Engineer: The target is a mannose-6-phosphate isomerase-like protein of the cupin superfamily, from Alphaproteobacteria.

Target sequence: MDDTTPGQDAKTAKASANAPRSSDTIRHPLMDVAARLSREAPFETVFESPEVSIELYAPVGADMQKPHDRDELYIIASGEGTFSRGDELVPFAQGDLLFVPAHVPHRFETFSDDFRTWVIFYGDKRGK

Starting minibinder: QLPLNLNLSPEEREALREVKRRIRAEEDKLAAAGLEDDPEARERLVRFVKQAWKEFFEGLRERRAQ

Computed backbone of the complex, before any changes:
């Protein structure tokens, strides 16, 4: 981040959050993305378009998320645990795919310390 | 079809709903107290959540072993 004041005091780097990284980048190494996560920001978007948003998510301690207004897929990148969707509870492990329709309550209820998952939000906000 | 080891019975589904209600109630207490960003309060919540799930899974395993 270039924070220089005279004539360069703005966030000029392509590293700003608004840069279209996904259109220019073919490969997002898991551990590089994971290294940028923190307890305060346990997620990072790596691809964004009007129809699809993709992030890496690695909650710390507890997953306090609320239902989302788009359908979503989880692709478990590492770790294991249990996941609830509505009244259903399933185990998960690395490599698993989980699906959640828009507006359905869901949560990673237990998970290992090394849990990381790709999250793909897709469709319009009503889950078309 | 659901995985067999987590194919919950109606009684087990009610237990699942109950543990989720308990956790939500603790989260709501934290929010009402204005402590959502307090590190110690958050750590206590995390311990509560882990213990609640431990009890749920212990109960599930015990019931199914009979």
């Amino acid at each position: 981040m270039d924070d220089t004041t005279p004539g360069q005091d703005a966030k000029t780097a392509k590293a700003s959050a608004n840069a279209p990284r996904s259109s220019d980048t073919i490969r997002h190494p898991l551990m590089d993305v994971a290294a940028r996560l923190s307890r305060e920001a346990p997620f990072e978007t790596v691809f964004e378009s009007p129809e699809v948003s993709i992030e890496l998510y690695a909650p710390v301690g507890a997953d306090m998320q609320k239902p989302h207004d788009r359908d979503e897929l989880y692709i478990i990148a590492s770790g294991e645990g249990t996941f609830s969707r509505g009244d259903e509870l399933v185990p998960f492990a690395q490599g698993d795919l989980l699906f959640v329709p828009a507006h359905v309550p869901h949560r990673f209820e237990t998970f290992s310390d090394d849990f990381r998952t790709w999250v793909i939000f897709y469709g319009d906000k009503r889950g078309k | 079809q659901l995985p067999l080891n987590l194919n919950l019975s109606p009684e087990e589904r009610e237990a699942l709903r109950e543990v989720k209600r308990r956790i939500r109630a603790e989260e709501d207490k934290l929010a009402a107290a204005g402590l959502e960003d307090d590190p110690e309060a958050r750590e206590r919540l995390v311990r509560f959540v882990k213990q609640a799930w431990k009890e749920f899974f212990e109960g599930l395993r015990e019931r199914r072993a009979q």

Analyst: Every structure and outcome here is computed, with the predicted interface as the basis for judgement, and none is measured.

Engineer: The first round mutates the binder with L6I, L16K, W53F and F57W. Would that help or hurt the predicted interaction?

Analyst: Hurt. The mutations fall in an N-terminal loop and both helices, but neither this variant nor the starting design can be placed reliably on the target, so contacts offer no explanation. The starting design stays.

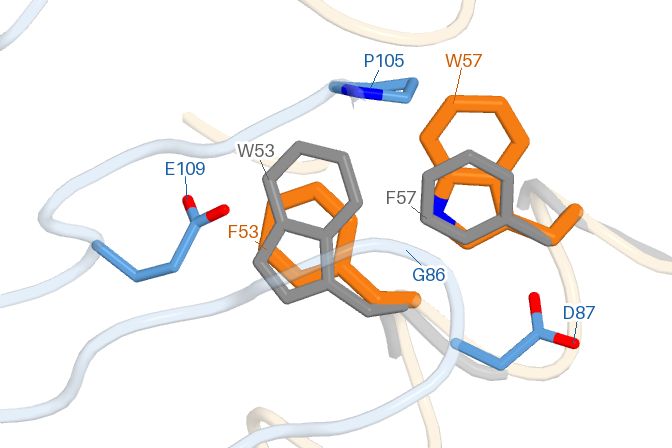
W53F and F57W near target G86, D87, P105 and E109, with the old binder overlaid on the new pose, old side chains gray, new ones orange and target residues blue. In every panel, a dashed line is a polar contact in that particular model; a bond that most other predictions lack is treated as absent in the text.

Engineer: True or false: R13K, R42Y and W53M would cost the starting design some predicted binding.

Analyst: False; it gains a great deal, and a credible pose appears. On helix 1, K13 rests against target D87. On helix 2, Y42 lies against target R39 and hydrogen-bonds to the backbone of V60 and A62, while M53 meets target E109 and T110. Tyrosine plausibly suits that loop by combining a flat ring with a hydroxyl, and it removes a positive charge beside R39. The credit is shared, and all three carry forward.

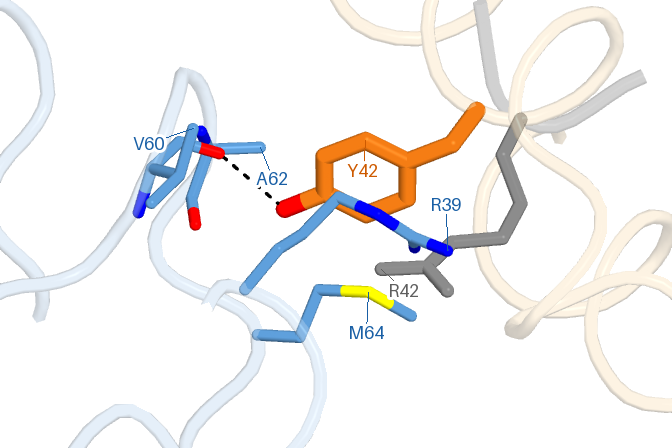
R42Y with target R39, V60, A62 and M64.

Engineer: Tell me whether L6N, D28E, D38S and F56M leave modelled binding better or worse than the best design so far.

Analyst: Much worse, with no dependable pose. Binder L6 had nestled against target L89, V90 and P91, and F56 against L89. D38 only grazed target R39, and D28 made no lasting contact. Polar asparagine seems a poor match for that hydrophobic strand, though it isn't tested alone.

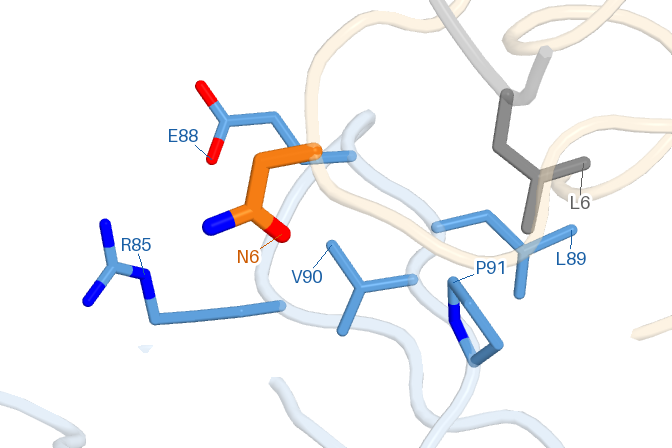
L6N overlaid on the earlier pose, near target L89, V90 and P91.

Engineer: State whether L6N with I23V, E27L and L45I is favourable or unfavourable for predicted binding.

Analyst: Strongly unfavourable; the placement again becomes uncertain. Besides changing L6, this removes the charge behind binder E27's salt bridge to target R107. E27 and L45 had also leaned on target M64, while I23 just brushed R107. L6N recurs, but the lost charge could matter too.

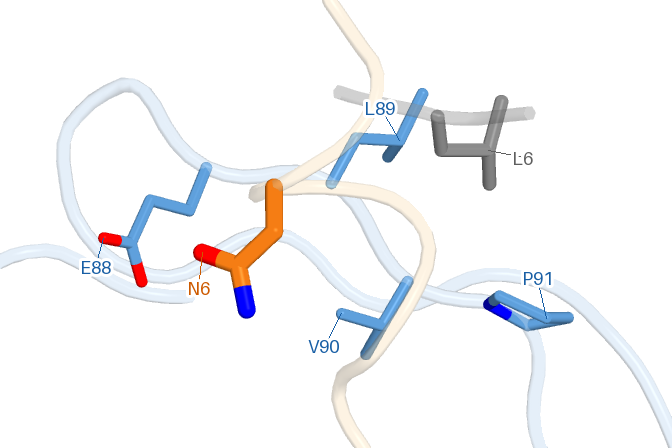
L6N on the earlier pose, beside target E88, L89, V90 and P91.

Engineer: If the Y42W, V49F and F57Y variant were made, would it be expected to lose grip?

Analyst: Yes, its grip would loosen sharply, and no clear pose remains. Tryptophan lacks the hydroxyl that Y42 can offer the target backbone. V49, which skimmed target E109, grows much larger, and F57 gains a polar group where it met target T82 and L89. Crowding along helix 2 is one possible cause.

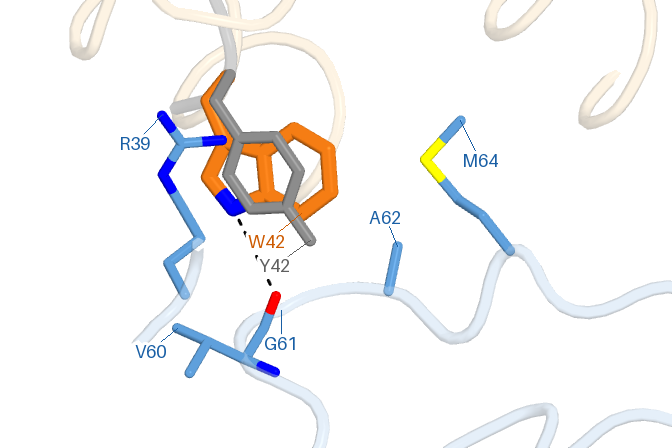
Y42W with target R39, V60, G61, A62 and M64.

Engineer: Would V49K and M53H help or hurt in the prediction?

Analyst: Hurt, badly, leaving the docking unresolved. Binder M53 had lain against target E109 and T110, with V49 at the edge of E109. Lysine might seem a good partner for that glutamate, but this face of the helix may need nonpolar side chains.

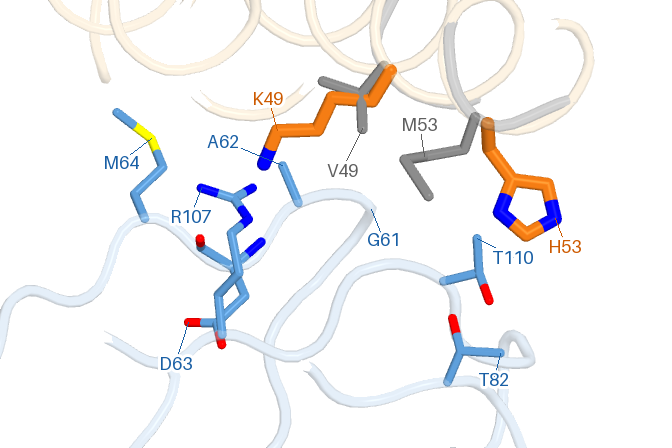
M53H and V49K overlaid on the earlier pose, near target M64, T82, R107 and T110.

Engineer: True or false: L6I and K20R would cost some computed binding.

Analyst: True, binding is lost. Binder R20 keeps the lysine's hydrogen bonds to target S84 and the G86 backbone, and its salt bridge to E109. I6 still reaches target L89 and P91 but misses V90, hinting that leucine's shape fits better. Neither mutation is kept.

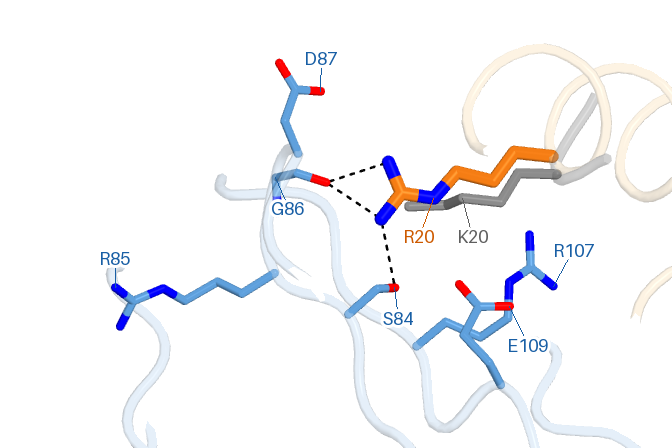
K20R with target S84, G86 and E109.

Engineer: Do I23T, Y42I, M53D and F56Y leave predicted binding better or worse?

Analyst: Far worse, without a trustworthy pose. Isoleucine cannot make Y42's side-chain hydrogen bonds, and aspartate at 53 would put a negative charge beside target E109. The other mutations add polarity where I23 grazed target R107 and F56 met L89. Any of these could contribute.

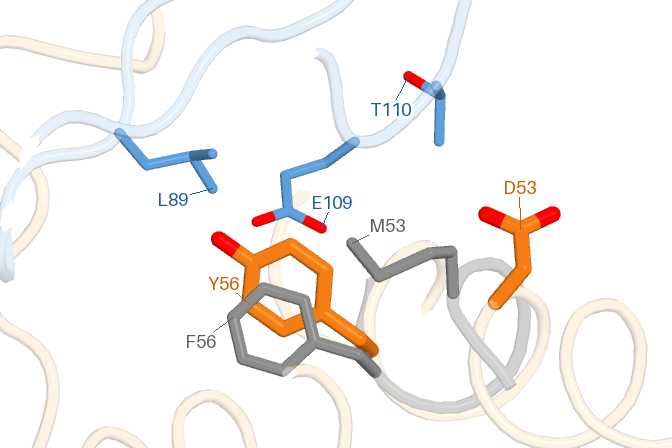
M53D and F56Y on the earlier pose, near target L89, E109 and T110.

Engineer: Is K20R with F57A favourable or unfavourable for modelled binding?

Analyst: Very unfavourable. Alanine gives up binder F57's contacts with target T82 and L89. R20 keeps the E109 salt bridge but loses the hydrogen bonds to target S84 and G86. Since arginine made those bonds alongside L6I, I infer that the missing ring disturbs the wider fit.

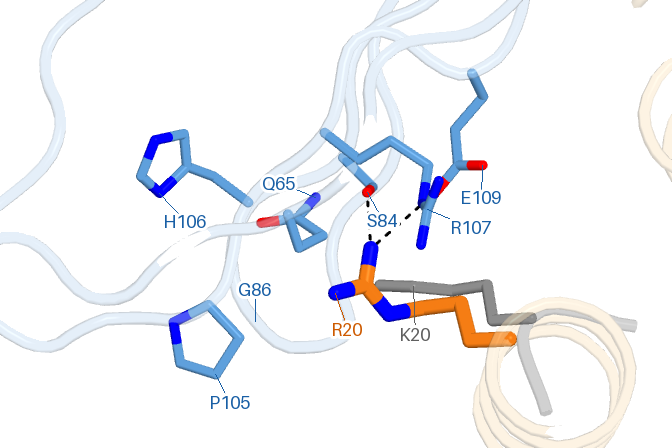
K20R among target S84, G86, R107 and E109.

Engineer: Would a variant with K13R, K20N, E27Y and Y42W lose predicted grip?

Analyst: Yes, a lot, and its position becomes doubtful. N20 and Y27 cannot form the salt bridges to target E109 and R107. Y42's hydroxyl goes too, and the residue facing target D87 reverts to arginine. Too much changes to single out a cause.

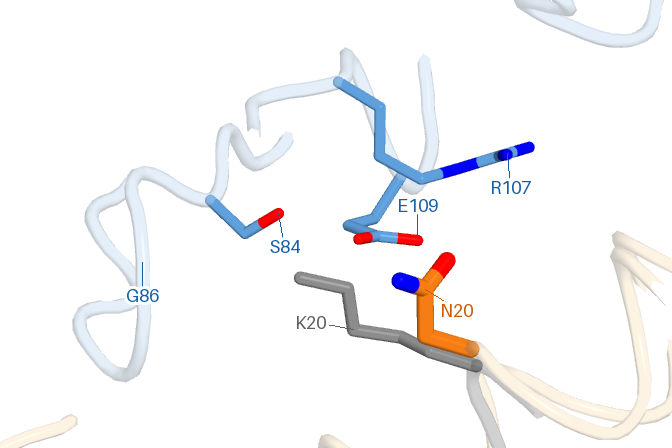
K20N overlaid on the earlier pose, with target S84, G86, R107 and E109.

Engineer: Would L8P and D38N help or hurt the computed interaction?

Analyst: Hurt, severely. Both sit in binder loops. P8 loses leucine's faint contact with target L89 but still brushes D87, N38 skims target R39 as before, and Y42 even gains target M64. These contacts don't explain so large a drop; a stiffer loop or the lost negative charge might.

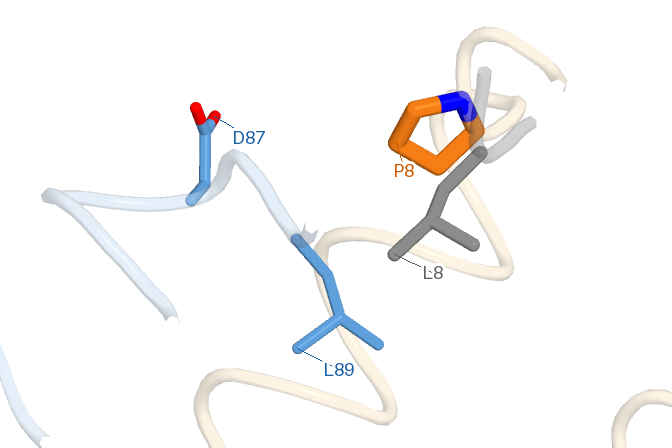
L8P beside target D87 and L89.

Engineer: True or false: L16F and L45V would cost predicted binding.

Analyst: False; it gains binding. Binder L16 only grazed target D87 and L89, whereas F16 settles against S84, L89 and E109, probably filling spare room. V45 draws back from target M64, but binder L30 and Y42 now reach it, and R17 meets target D87. The gain comes despite K20 losing its S84 hydrogen bond and E109 salt bridge, and F56 leaving L89. Both mutations join the best design so far.

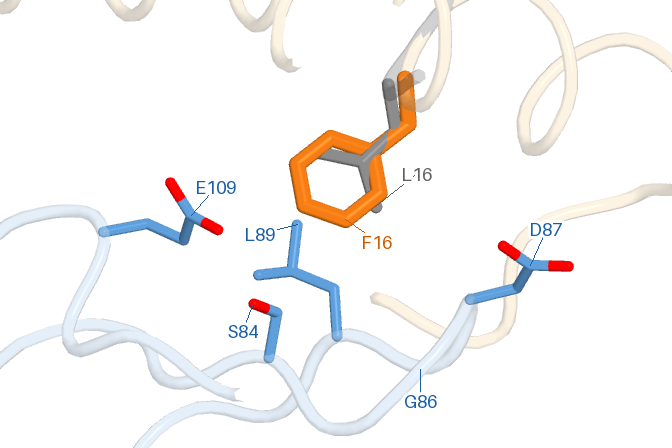
L16F with target S84, D87, L89 and E109.

Engineer: Tell me whether L4T, E14A, A15P and R24Y leave modelled binding better or worse.

Analyst: Better, and all four carry forward. Binder positions 4, 14 and 15 have no steady hold on the target before or after, and Y24 gains only a glancing contact with target R107. Elsewhere, F16 extends to target D87, and K20 regains the E109 salt bridge while losing the G86 backbone bond. The benefit may be indirect, perhaps a subtle repositioning of helix 1.

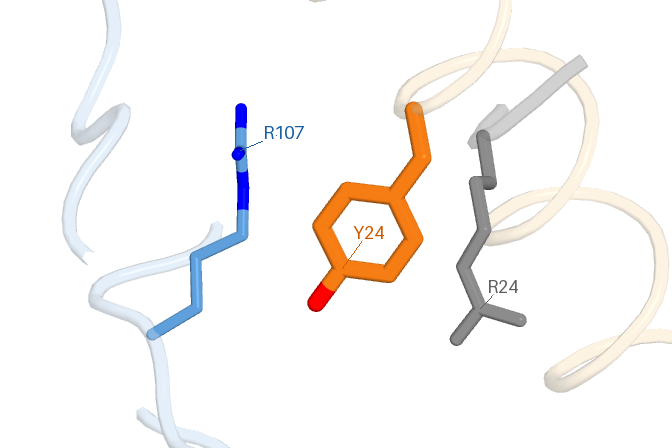
R24Y beside target R107.

Engineer: State whether L6K, L8I and F16A are favourable or unfavourable in the prediction.

Analyst: Heavily unfavourable, with no convincing pose left. Binder L6, L8 and F16 all converged on target L89, with L6 also covering T82, V90 and P91, and F16 reaching S84, D87 and E109. Adding a charge and removing the ring probably dismantles that hydrophobic cluster.

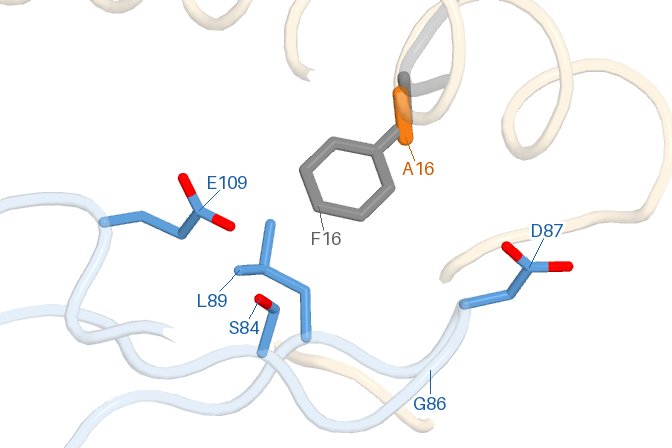
F16A on the earlier pose, with target S84, D87, L89 and E109.

Engineer: If the L8I and L30Q variant were made, would its predicted grip weaken?

Analyst: Yes, greatly. I8 still touches target L89, but Q30 lets go of target M64, and the backbone of binder E36 and D37 loses its hydrogen bonds to target R39. Y42 gains contact with target V60, which doesn't compensate. L30 may steady this end of the interface, although L8I isn't excluded as a cause.

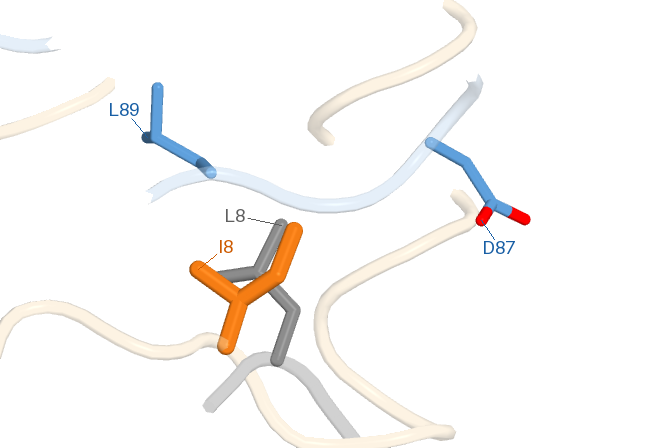
L8I with target D87 and L89.

Engineer: Would K20L and M53W help or hurt predicted binding?

Analyst: Hurt, by a wide margin. In the best design so far, K20 hydrogen-bonds to target S84 and forms a salt bridge with E109; leucine does neither and only skims E109. W53 keeps methionine's contacts with target E109 and T110, and Y24 presses closer to target R107, but F16 loses E109. The missing polar bonds are a likely cause, and tryptophan's bulk may add to it.

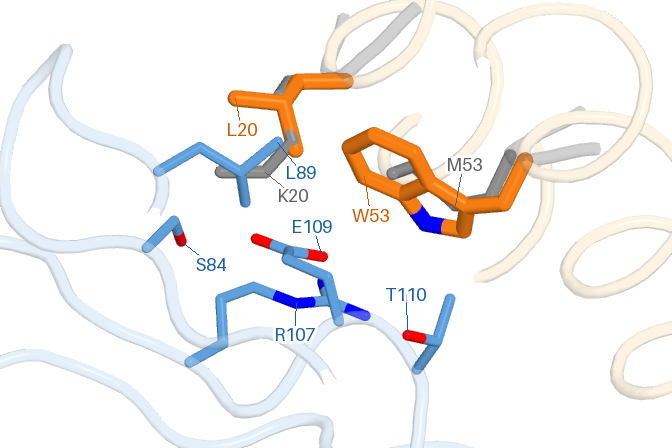
M53W and K20L with target S84, L89, R107, E109 and T110.

Engineer: Which design is best overall?

Analyst: The one carrying L4T, R13K, E14A, A15P, L16F, R24Y, R42Y, L45V and W53M. It is predicted to bind far better than the start, with a confidently modelled interface.

Final sequence: QLPTNLNLSPEEKAPFREVKRRIYAEEDKLAAAGLEDDPEAYERVVRFVKQAMKEFFEGLRERRAQ

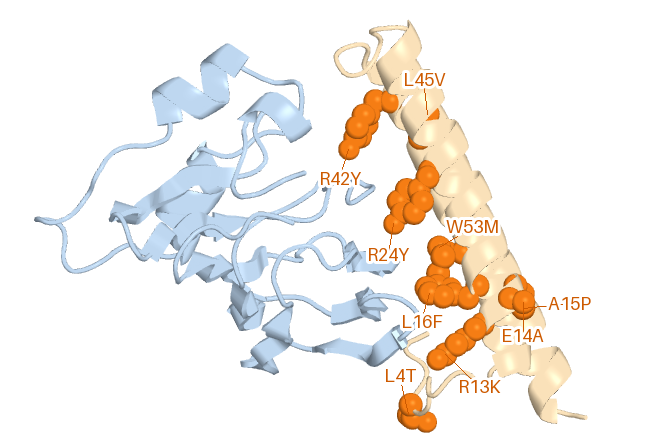
The final complex, with the target pale blue, the binder pale orange and side chains that differ from the start as orange spheres.

Engineer: What does this target want from a binder?

Analyst: The predictions favour hydrophobic cover around target L89, supplied by binder L6, L8, F16 and F57. Beside it, they favour positive side chains, with K13 and R17 at target D87 and K20 at S84 and E109, plus a flexible, nonpolar M53 against E109 and T110. At the other end, binder E27 pairs with target R107, L30 covers M64, and Y42 meets R39 and M64 while bonding to the V60 backbone. The binder's E36 and D37 backbone also holds R39.

They disfavour polar residues at binder positions 6, 30 and 53, alanine at 16 or 57, proline at 8, uncharged residues at 20 or 27, and replacing Y42. Because the mutations always come in groups, each single-position preference remains an inference.